Nanobody design against a Mycobacteriales antibiotic biosynthesis monooxygenase

The surface covered by the nanobody combined a helical stretch, bearing both charged and hydrophobic side chains, with a neighbouring strand. It belonged to an antibiotic biosynthesis monooxygenase from Mycobacteriales. All structures and outcomes here are computed predictions, plausible but never checked by experiment.

Target sequence: MPQVKVVATMEAKDGAGAEVERVLTDLAGKSRAENGCVSYEVFASAAAPGTFVTIETWADEGALEAHMRGLNLKFAASALREHLAGAPALHPLRPVES

Starting nanobody: QVQLVESGGGMVQPGGSLRLSCAASGFTLSINSDSWVRRAPGKGPEWVSTISWLGSRHYYADSVKGRFTISRDNAKNTLYLQMNSLKPEDTALYYCARETLDLRDYEETLHWGQGTQVTVSS

Co-folded model of the target and the binder:
């Protein structure tokens, strides 16, 4: 099964950027230890304050689905609920003309 | 609001084919796994087939393997079941079901359509 690349974006509420960054940093560390996590990186947008991006690679769709349903993400989502302006936009990717 | 609408059912003779469709609408901010479930007269629900969220995995009940094919067109938000070599035992009300994981609170919800009737008889 091919690896799955994922980009997720989310927007912190005014004044919540530091808390979002802390939660995402913790999530990234825990996610890297999950079965099938190839990489998990967190970025703050250099141009749009309050915008955060994760760039992830999972060994296959099953590993990604286990992550999406797992406790690490569930706890992070609970911690983020009051600090995000809306739900994250999730983009599992396929290569274009590769 | 969210909606699943099946179509494509009908009457067909043994050995025939039908293609069921399930149009999905109103689903936002979620990841989805889609299934076909059928209910034959006098019986409880029977799982038929599942397609994974990203479509890389297709699963089938033993009773339909080799005869039925699940697929999904994400651009049209439509799930399909191609049914070939139909038998009288395939007669049932066919439902599509969608399991969603909400991206805001990570709650799982199971949604059902109203069903489309398939009748296989001479």
């Amino acid at each position: 099964m091919p690896q799955v690349k994922v980009v997720a974006t989310m927007e912190a509420k005014d004044g919540a950027g530091a808390e979002v960054e802390r939660v995402l940093t913790d999530l990234a560390g825990k996610s890297r230890a999950e079965n099938g996590c190839v990489s998990y990186e967190v970025f703050a947008s250099a141009a749009a304050p309050g915008t955060f991006v994760t760039i992830e690679t999972w060994a296959d769709e099953g590993a990604l689905e286990a992550h999406m349903r797992g406790l690490n993400l569930k706890f992070a989502a609970s911690a983020l609920r009051e600090h995000l302006a809306g739900a994250p936009a999730l983009h599992p990717l396929r290569p274009v003309e590769s | 609001q969210v909606q699943l609408v099946e179509s494509g059912g009908g009457m067909v003779q043994p050995g025939g084919s039908l293609r069921l469709s399930c149009a999905a609408s109103g689903f936002t901010l979620s990841i989805n796994s889609d299934s076909w479930v059928r209910r034959a007269p006098g019986k409880g629900p029977e799982w038929v087939s599942t397609i994974s969220w990203l479509g890389s995995r297709h699963y089938y009940a033993d009773s339909v393997k080799g005869r039925f094919t699940i697929s999904r067109d994400n651009a049209k938000n439509t799930l399909y079941l191609q049914m070939n070599s139909l038998k009288p035992e395939d007669t049932a009300l066919y439902y599509c079901a969608r399991e969603t994981l909400d991206l805001r609170d990570y709650e799982e919800t199971l949604h059902w359509g109203q069903g489309t009737q398939v009748t296989v008889s001479s």

At the start, the binder's CDR2 loop hydrogen-bonded to target Glu61 and laid its Trp53 against target Leu64, Leu90 and Pro92. CDR1 touched target Met68, while CDR3 reached target Met68, Arg69, Leu73, Ala77 and Leu90. Each trial was compared with the parent sequence, the best design up to that point. Mutated positions are always the binder's, and the residues they touch are the target's.

1. The first trial combined N32L, S56G and R104L. Asn32 in CDR1 had no stable partner, Ser56 in CDR2 hydrogen-bonded to target Glu61, and Arg104 in CDR3 grazed Arg81 and Ala87. The variant ranked higher and became the parent sequence. Leu32 rested on target Arg69, Gly56 kept only the backbone bond, and Leu104 lay against Leu84, Gly86 and Ala87. Binder Asp105 also gained a salt bridge to Arg81. Leucine probably suited this largely nonpolar loop better than arginine, although no mutation was tested alone.

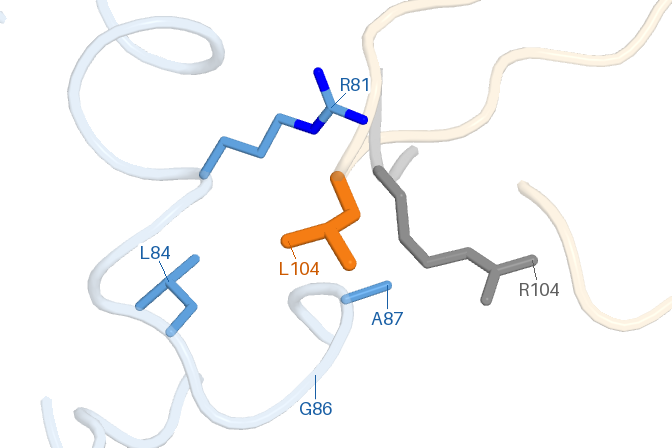
R104L, with the old side chain in gray, the new one in orange, and target Arg81, Leu84, Gly86 and Ala87 in blue. In every panel, a dashed line is a polar contact in that particular model; the discussion ignores those that don't recur across predictions.

2. Next came W53I, R57L and L103I. Trp53 had covered target Leu64, Leu90 and Pro92, Arg57 had touched Gly62, and Leu103 had spanned Pro88 and Leu90. Computed binding went down. Ile53 only brushed target Glu61 and Leu64, Leu57 moved to Met1, and Ile103 lost Leu90. Uncovering the hydrophobic strand was the likely cost.

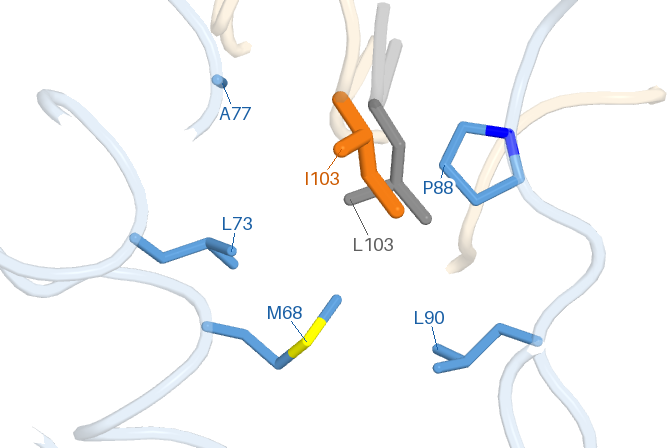
L103I among target Met68, Leu73, Pro88 and Leu90.

3. E99H, L103V and Y106N all fell in CDR3. Glu99 had formed a salt bridge with target Arg69, and Leu103 had touched Pro88 and Leu90. Tyr106 had bonded to the target backbone from Met68 to Gly70 while covering Leu73, Lys74 and Ala77. This design scored far below the parent sequence. His99 scarcely reached Arg69, Val103 shifted to Leu73, and Asn106 retained only Lys74. Losing the charge pair and the ring's contacts may both have mattered.

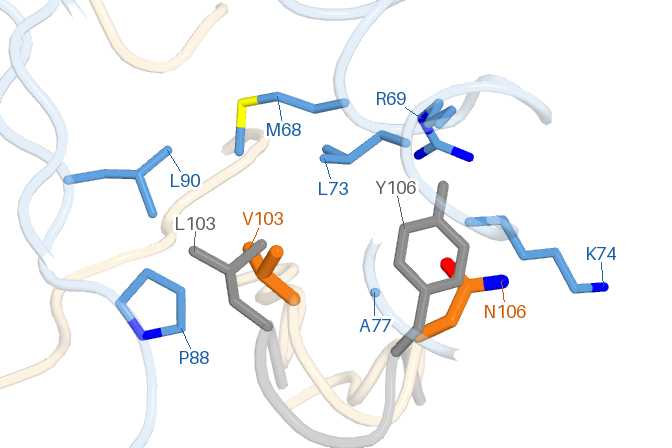
Y106N and L103V near target Met68, Leu73, Lys74 and Pro88.

4. L29N, G56D and Y106H changed each CDR. Leu29 had no lasting contact, Gly56 bonded to target Glu61 through its backbone, and Tyr106 lay along Leu73, Lys74 and Ala77. The result outperformed the parent sequence in silico and replaced it. His106 bonded to the backbone of target Met68 and leaned on Arg69, Leu73 and Lys74, while binder Leu32 and Leu101 gained Met68. Asn29 stayed free, and Asp56 touched Met1 but sat near the like-charged Glu61. Closer packing around Met68 may have outweighed that repulsion and the loss of binder Asp105's salt bridge.

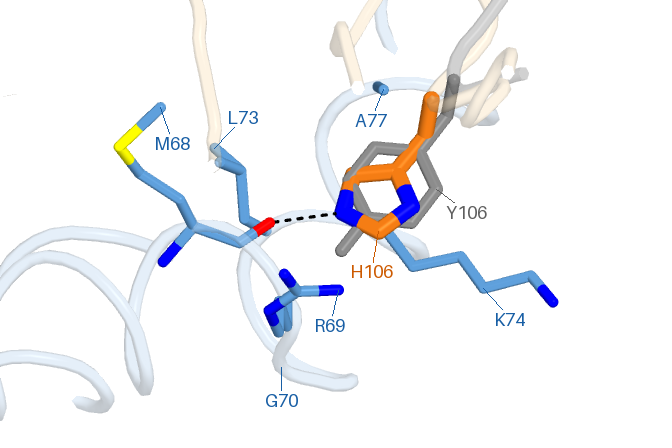
Y106H beside target Met68, Arg69, Leu73 and Lys74.

5. S33V, D56G and H58I followed. Ser33 and His58 had no consistent partners, and Asp56 sat against target Met1 and Glu61. Computed binding went up, and all three mutations were carried forward. Val33 lightly touched target Glu65 and Arg69, and Ile58 remained out of contact. Gly56 kept its backbone bond to Glu61, and binder Gly55 added another. Removing a negative charge beside the glutamate plausibly let the turn settle, though positions 33 and 58 could have acted indirectly.

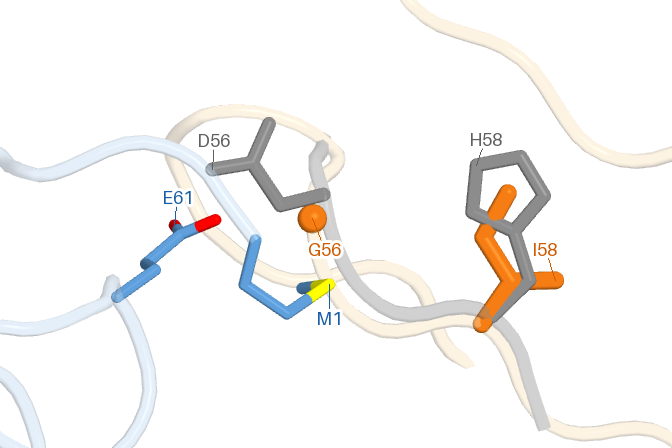
D56G and H58I with target Met1 and Glu61.

6. The mutations were L54Y, L103M and H106K. Leu54 had touched target Val4, Glu61 and Pro92, Leu103 had met Pro88, and His106 had bonded to Met68. The design ranked much lower. Tyr54 added a bond to the backbone of target Leu93 and Met103 spread more widely, but Lys106 merely grazed Ala87. The binder shifted, and its Leu32 and Trp53 left Met68. The new contacts apparently could not replace the hold on the helical stretch.

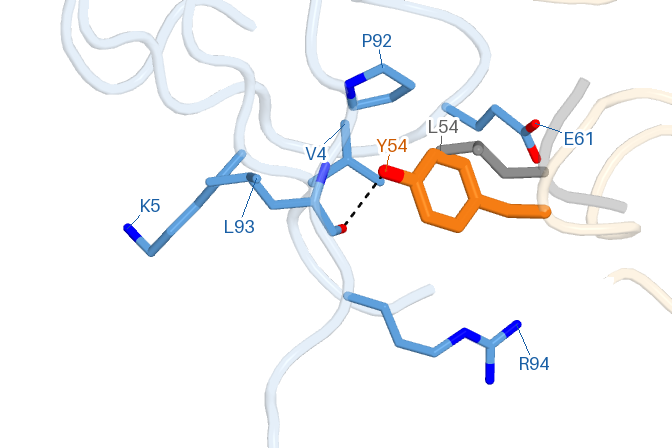
L54Y near target Val4, Glu61, Pro92 and Leu93.

7. S52Y, E99Q and D105W were tried together. Ser52 had hydrogen-bonded to target Glu61, Glu99 had paired with Arg69, and Asp105 had brushed Arg81. Computed binding went down sharply. Tyr52 lay on Glu65 instead, neutral Gln99 hardly met Arg69, and Trp105 settled against Arg81. That gain probably fell short of repaying the lost hydrogen bond and salt bridge.

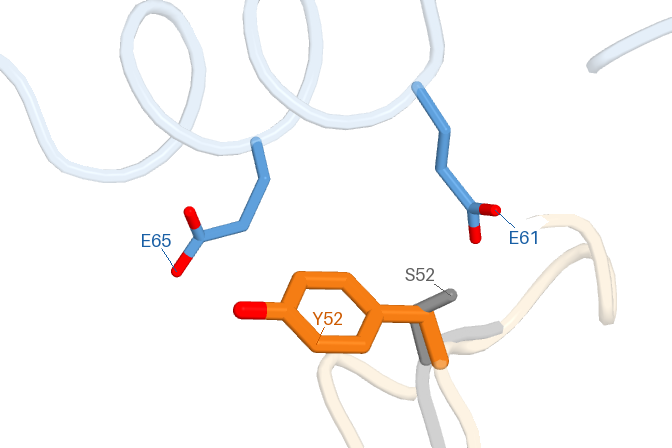
S52Y with target Glu61 and Glu65.

8. This trial made S30N, I31Y and L101F. Ser30 and Ile31 had skimmed target Met68, and Leu101 had rested on it. The variant underperformed in silico by a wide margin. Asn30 grazed target Pro88, Tyr31 bonded to Glu65, and Phe101 kept Met68. Binder Leu32 and Trp53 both lost Met68, suggesting that the added rings crowded their neighbours.

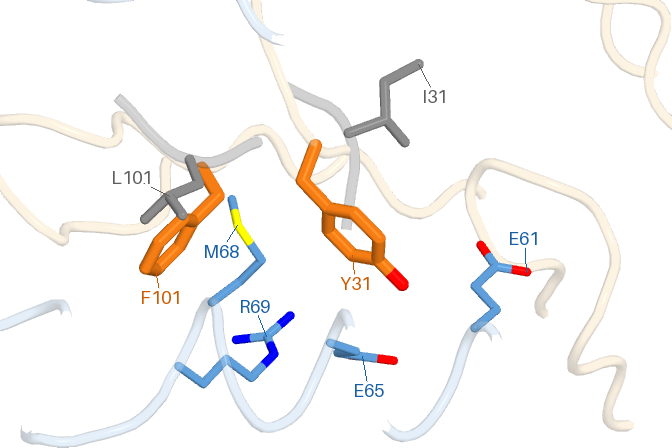
I31Y and L101F around target Glu65, Met68 and Arg69.

9. R57H, L101W and L103P replaced residues that touched target Gly62, Met68 and Pro88, respectively. The design scored below the parent sequence. His57 bonded to the Gly62 backbone, and Trp101 bonded to the Met68 backbone while reaching Leu73 and Leu90. Pro103 made only faint contacts, and binder His106 lost Met68, Arg69 and Leu73. The tryptophan seemed to take over the histidine's site rather than add to it.

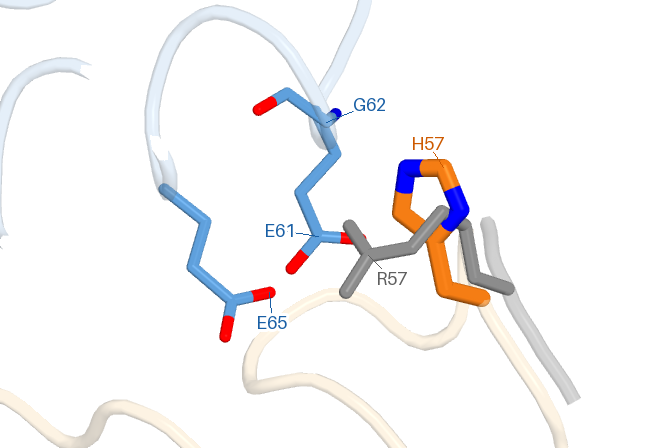
R57H beside target Glu61, Gly62 and Glu65.

10. S30V, G56T and L101E came next. Ser30 had brushed target Met68 and Leu90, Gly56 had bonded to Glu61, and Leu101 had covered Met68. The variant ranked far lower. Val30 packed more firmly and Thr56 added a bond to Glu61, but binder Gly55 lost its own. Glu101 hardly reached Met68, which also parted from binder Leu32 and Trp53. A carboxylate was probably a poor neighbour for this methionine.

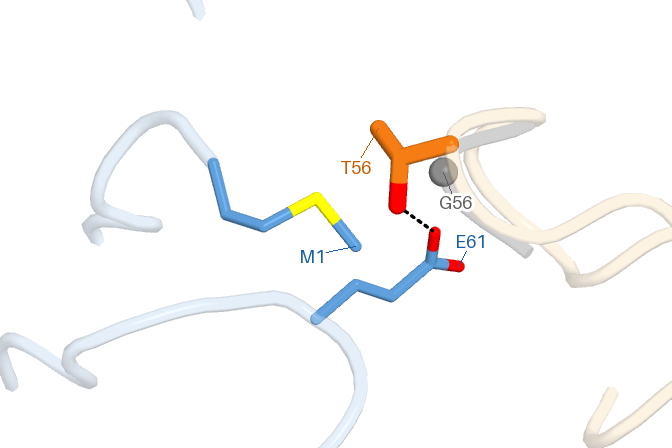
G56T near target Met1 and Glu61.

11. S30P, L32D and D105F were introduced. Leu32 had lain on target Met68 and Arg69, whereas Ser30 and Asp105 had only glancing contacts. Computed binding went down steeply. Pro30 met target Leu90 and Phe105 met Arg81, but Asp32 found no partner and binder Glu99 lost its salt bridge. Despite the nearby arginine, position 32 appeared to need nonpolar bulk more than an opposite charge.

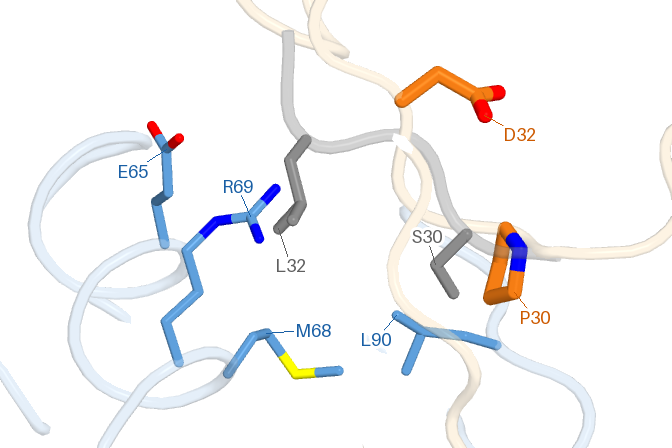
L32D and S30P with target Glu65, Met68, Arg69 and Leu90.

12. The next set was R57H, L103V and H106D. Arg57 had touched target Gly62, Leu103 had touched Pro88, and His106 had engaged Met68, Arg69, Leu73 and Lys74. This combination scored well below the parent sequence. His57 bonded to the Gly62 backbone, Val103 moved to Leu73, and Asp106 formed a salt bridge with Lys74, its only remaining partner. That charge pair was probably worth less than the histidine's packing and hydrogen bond.

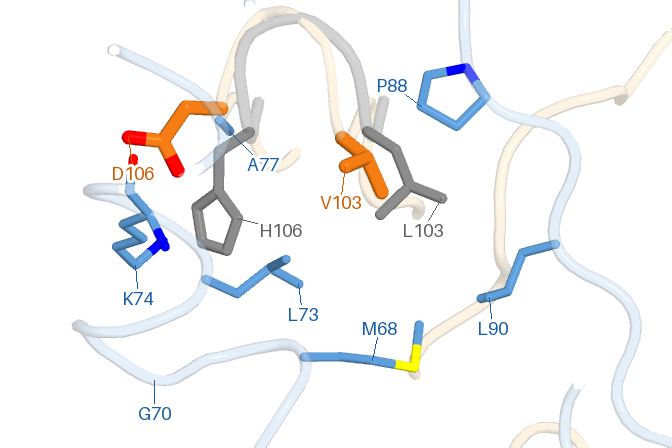
H106D and L103V among target Met68, Leu73, Lys74 and Pro88.

13. L32R, R57Y and L104M were combined. Leu32 had covered target Met68 and Arg69, Arg57 had met Gly62, and Leu104 had touched Arg81, Leu84 and Ala87. In silico, the design underperformed heavily. Tyr57 bonded to target Glu65 and Met104 stayed on the Leu84 loop, but Arg32 made no stable contact. It may have been repelled by Arg69, leaving the leucine's site empty.

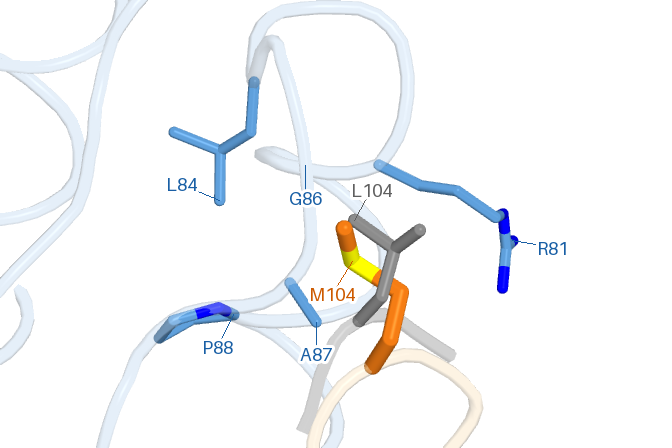
L104M against target Arg81, Leu84, Gly86 and Ala87.

14. This trial introduced G56E, D105W and H106L. Gly56 had bonded to target Glu61, Asp105 had grazed Arg81, and His106 had bonded to the Met68 backbone. It ranked much lower than the parent sequence. Glu56 gained contacts but brought negative charge close to Glu61, and Trp105 lay on Arg81. Leu106 covered Leu73, Lys74 and Ala77 with a side chain unable to hydrogen-bond. The repulsion and the missing bond were both plausible causes.

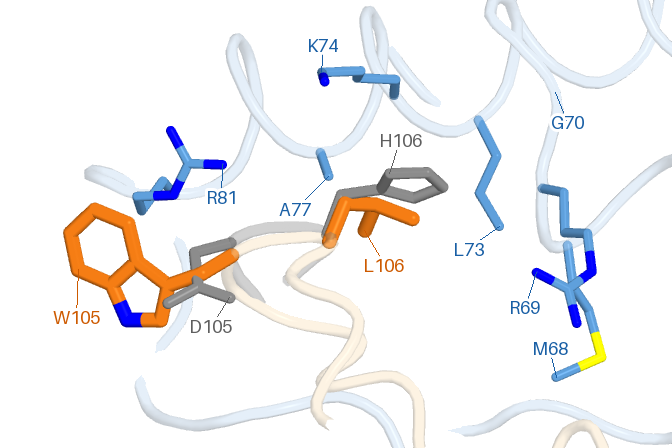
H106L and D105W near target Met68, Leu73, Lys74 and Arg81.

15. L32N and H106Y restored starting residues, alongside R57N. Leu32 and His106 had both touched target Met68 and Arg69, and Arg57 had rested on Gly62. Computed binding went down substantially. Asn32 lost contact, Asn57 only skimmed the surface, and Tyr106 lay on target Arg81, away from its earlier site. Tyrosine had fitted that site before, so its placement probably depended on the surrounding sequence.

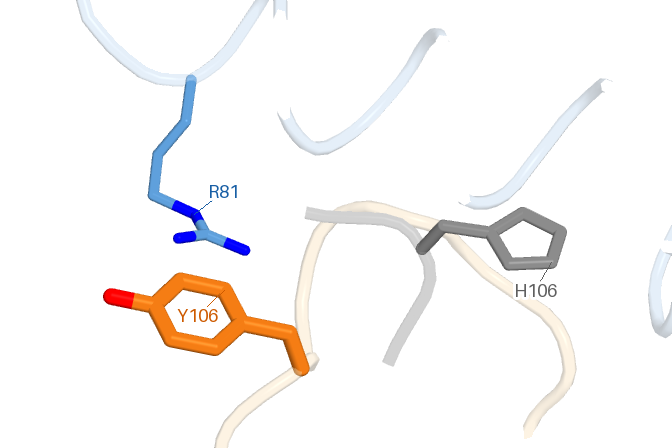
H106Y with target Arg81, the old binder superimposed on the new pose.

16. S52H, R57N and H106I followed. Ser52 had bonded to target Glu61, Arg57 had touched Gly62, and His106 had bonded to Met68. The variant scored far below the parent sequence. His52 bonded to Glu65 instead, Asn57 made only light contacts, and Ile106 covered Leu73, Lys74 and Ala77. Binder Leu32 also lost Arg69. The original hydrogen bonds likely mattered more than their replacements.

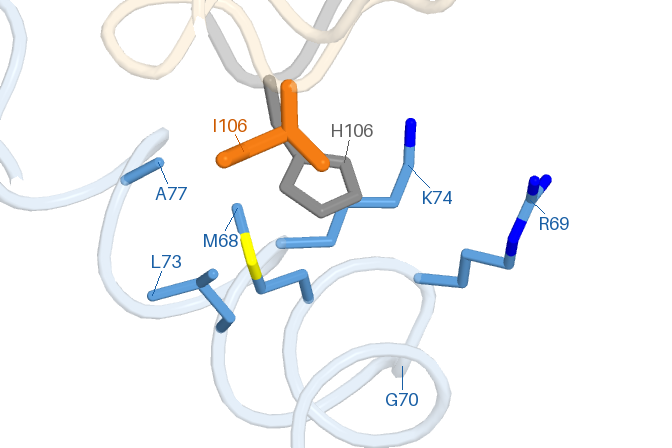
H106I beside target Met68, Leu73, Lys74 and Ala77.

17. N29S accompanied L32N and H106Y. Asn29 had no regular partner, while Leu32 and His106 shared target Met68 and Arg69. The design greatly underperformed in silico. Ser29 and Asn32 held no contacts, and Tyr106 again went to target Arg81. The binder moved, and its Trp53 lost Met68, Leu90 and the bond to Glu61. Together with trial 15, this suggested that Leu32 and His106, singly or jointly, helped seat the nanobody.

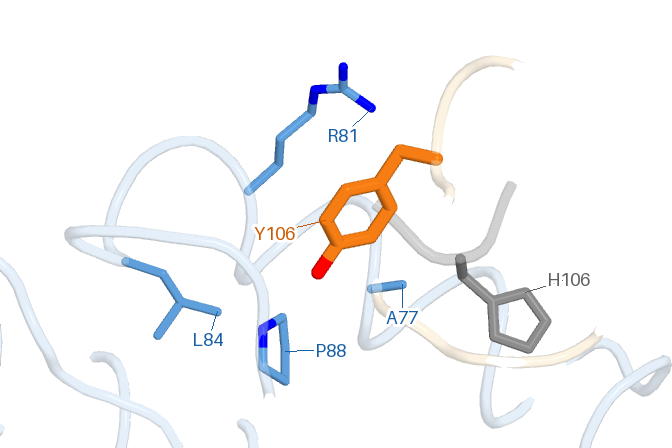
H106Y near target Ala77, Arg81, Leu84 and Pro88, with the old binder overlaid on the new pose.

18. L32N, R57Y and L104Y were made together. Leu32 had touched target Met68 and Arg69, Arg57 had met Gly62, and Leu104 had lain on Arg81, Leu84 and Ala87. The result ranked far lower. Tyr104 spread along the target loop to Pro88, Tyr57 bonded to Glu65, and Asn32 was left without a partner. The pose changed, taking binder Trp53 off Met68 and Leu90. Removing Leu32 may again have loosened the interface, though either tyrosine could have contributed.

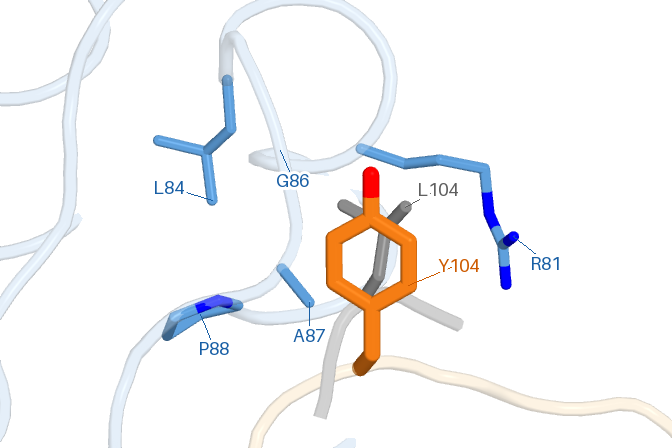
L104Y against target Leu84, Gly86, Ala87 and Pro88.

The best design came from trial 5. It carried L29N, N32L, S33V, S56G, H58I, R104L and Y106H, ranked far higher than the start, and had a confidently predicted interface.

Final nanobody: QVQLVESGGGMVQPGGSLRLSCAASGFTNSILVDSWVRRAPGKGPEWVSTISWLGGRIYYADSVKGRFTISRDNAKNTLYLQMNSLKPEDTALYYCARETLDLLDHEETLHWGQGTQVTVSS

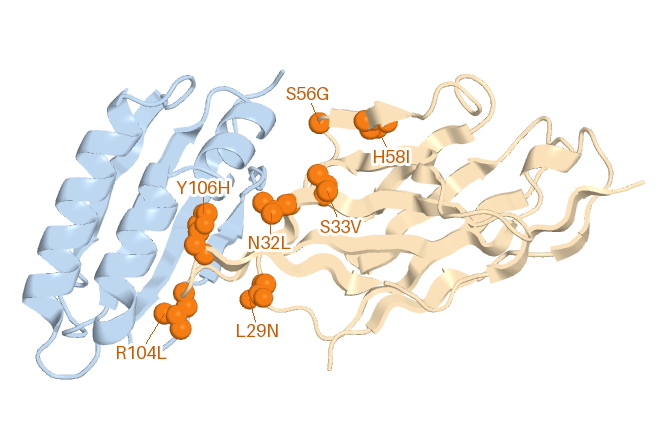
The final complex, with the target in pale blue, the binder in pale orange, and side chains that differ from the start as orange spheres.

Because mutations always came in groups, the preferences at single positions remained inferences. At target Glu61, the predictions favored a compact CDR2 turn, with a small hydroxyl side chain at binder position 52 and backbone hydrogen bonds from Trp53 through Gly56. Large hydrophobic side chains, binder Trp53 and Leu54, covered the adjacent strands. Around target Met68 and Arg69, the predictions favored leucines at binder positions 32 and 101 and glutamates at 99 and 108 to pair with the arginine. Histidine at 106 supplied both ring packing and a bond to the target backbone. Binder Leu103 and Leu104 provided nonpolar cover for the target loop from Leu84 to Pro88.

The predictions disfavored designs with polar or charged residues at binder position 32, bulky rings or an acid at 101, larger residues at 52, a neutral residue at 99, or any tested replacement of His106. An acid at 56 was tolerated once, but the best design had glycine there. Extra contacts with target Glu65 or Arg81 did not rescue designs that loosened their modelled hold on Glu61, Met68 or Arg69.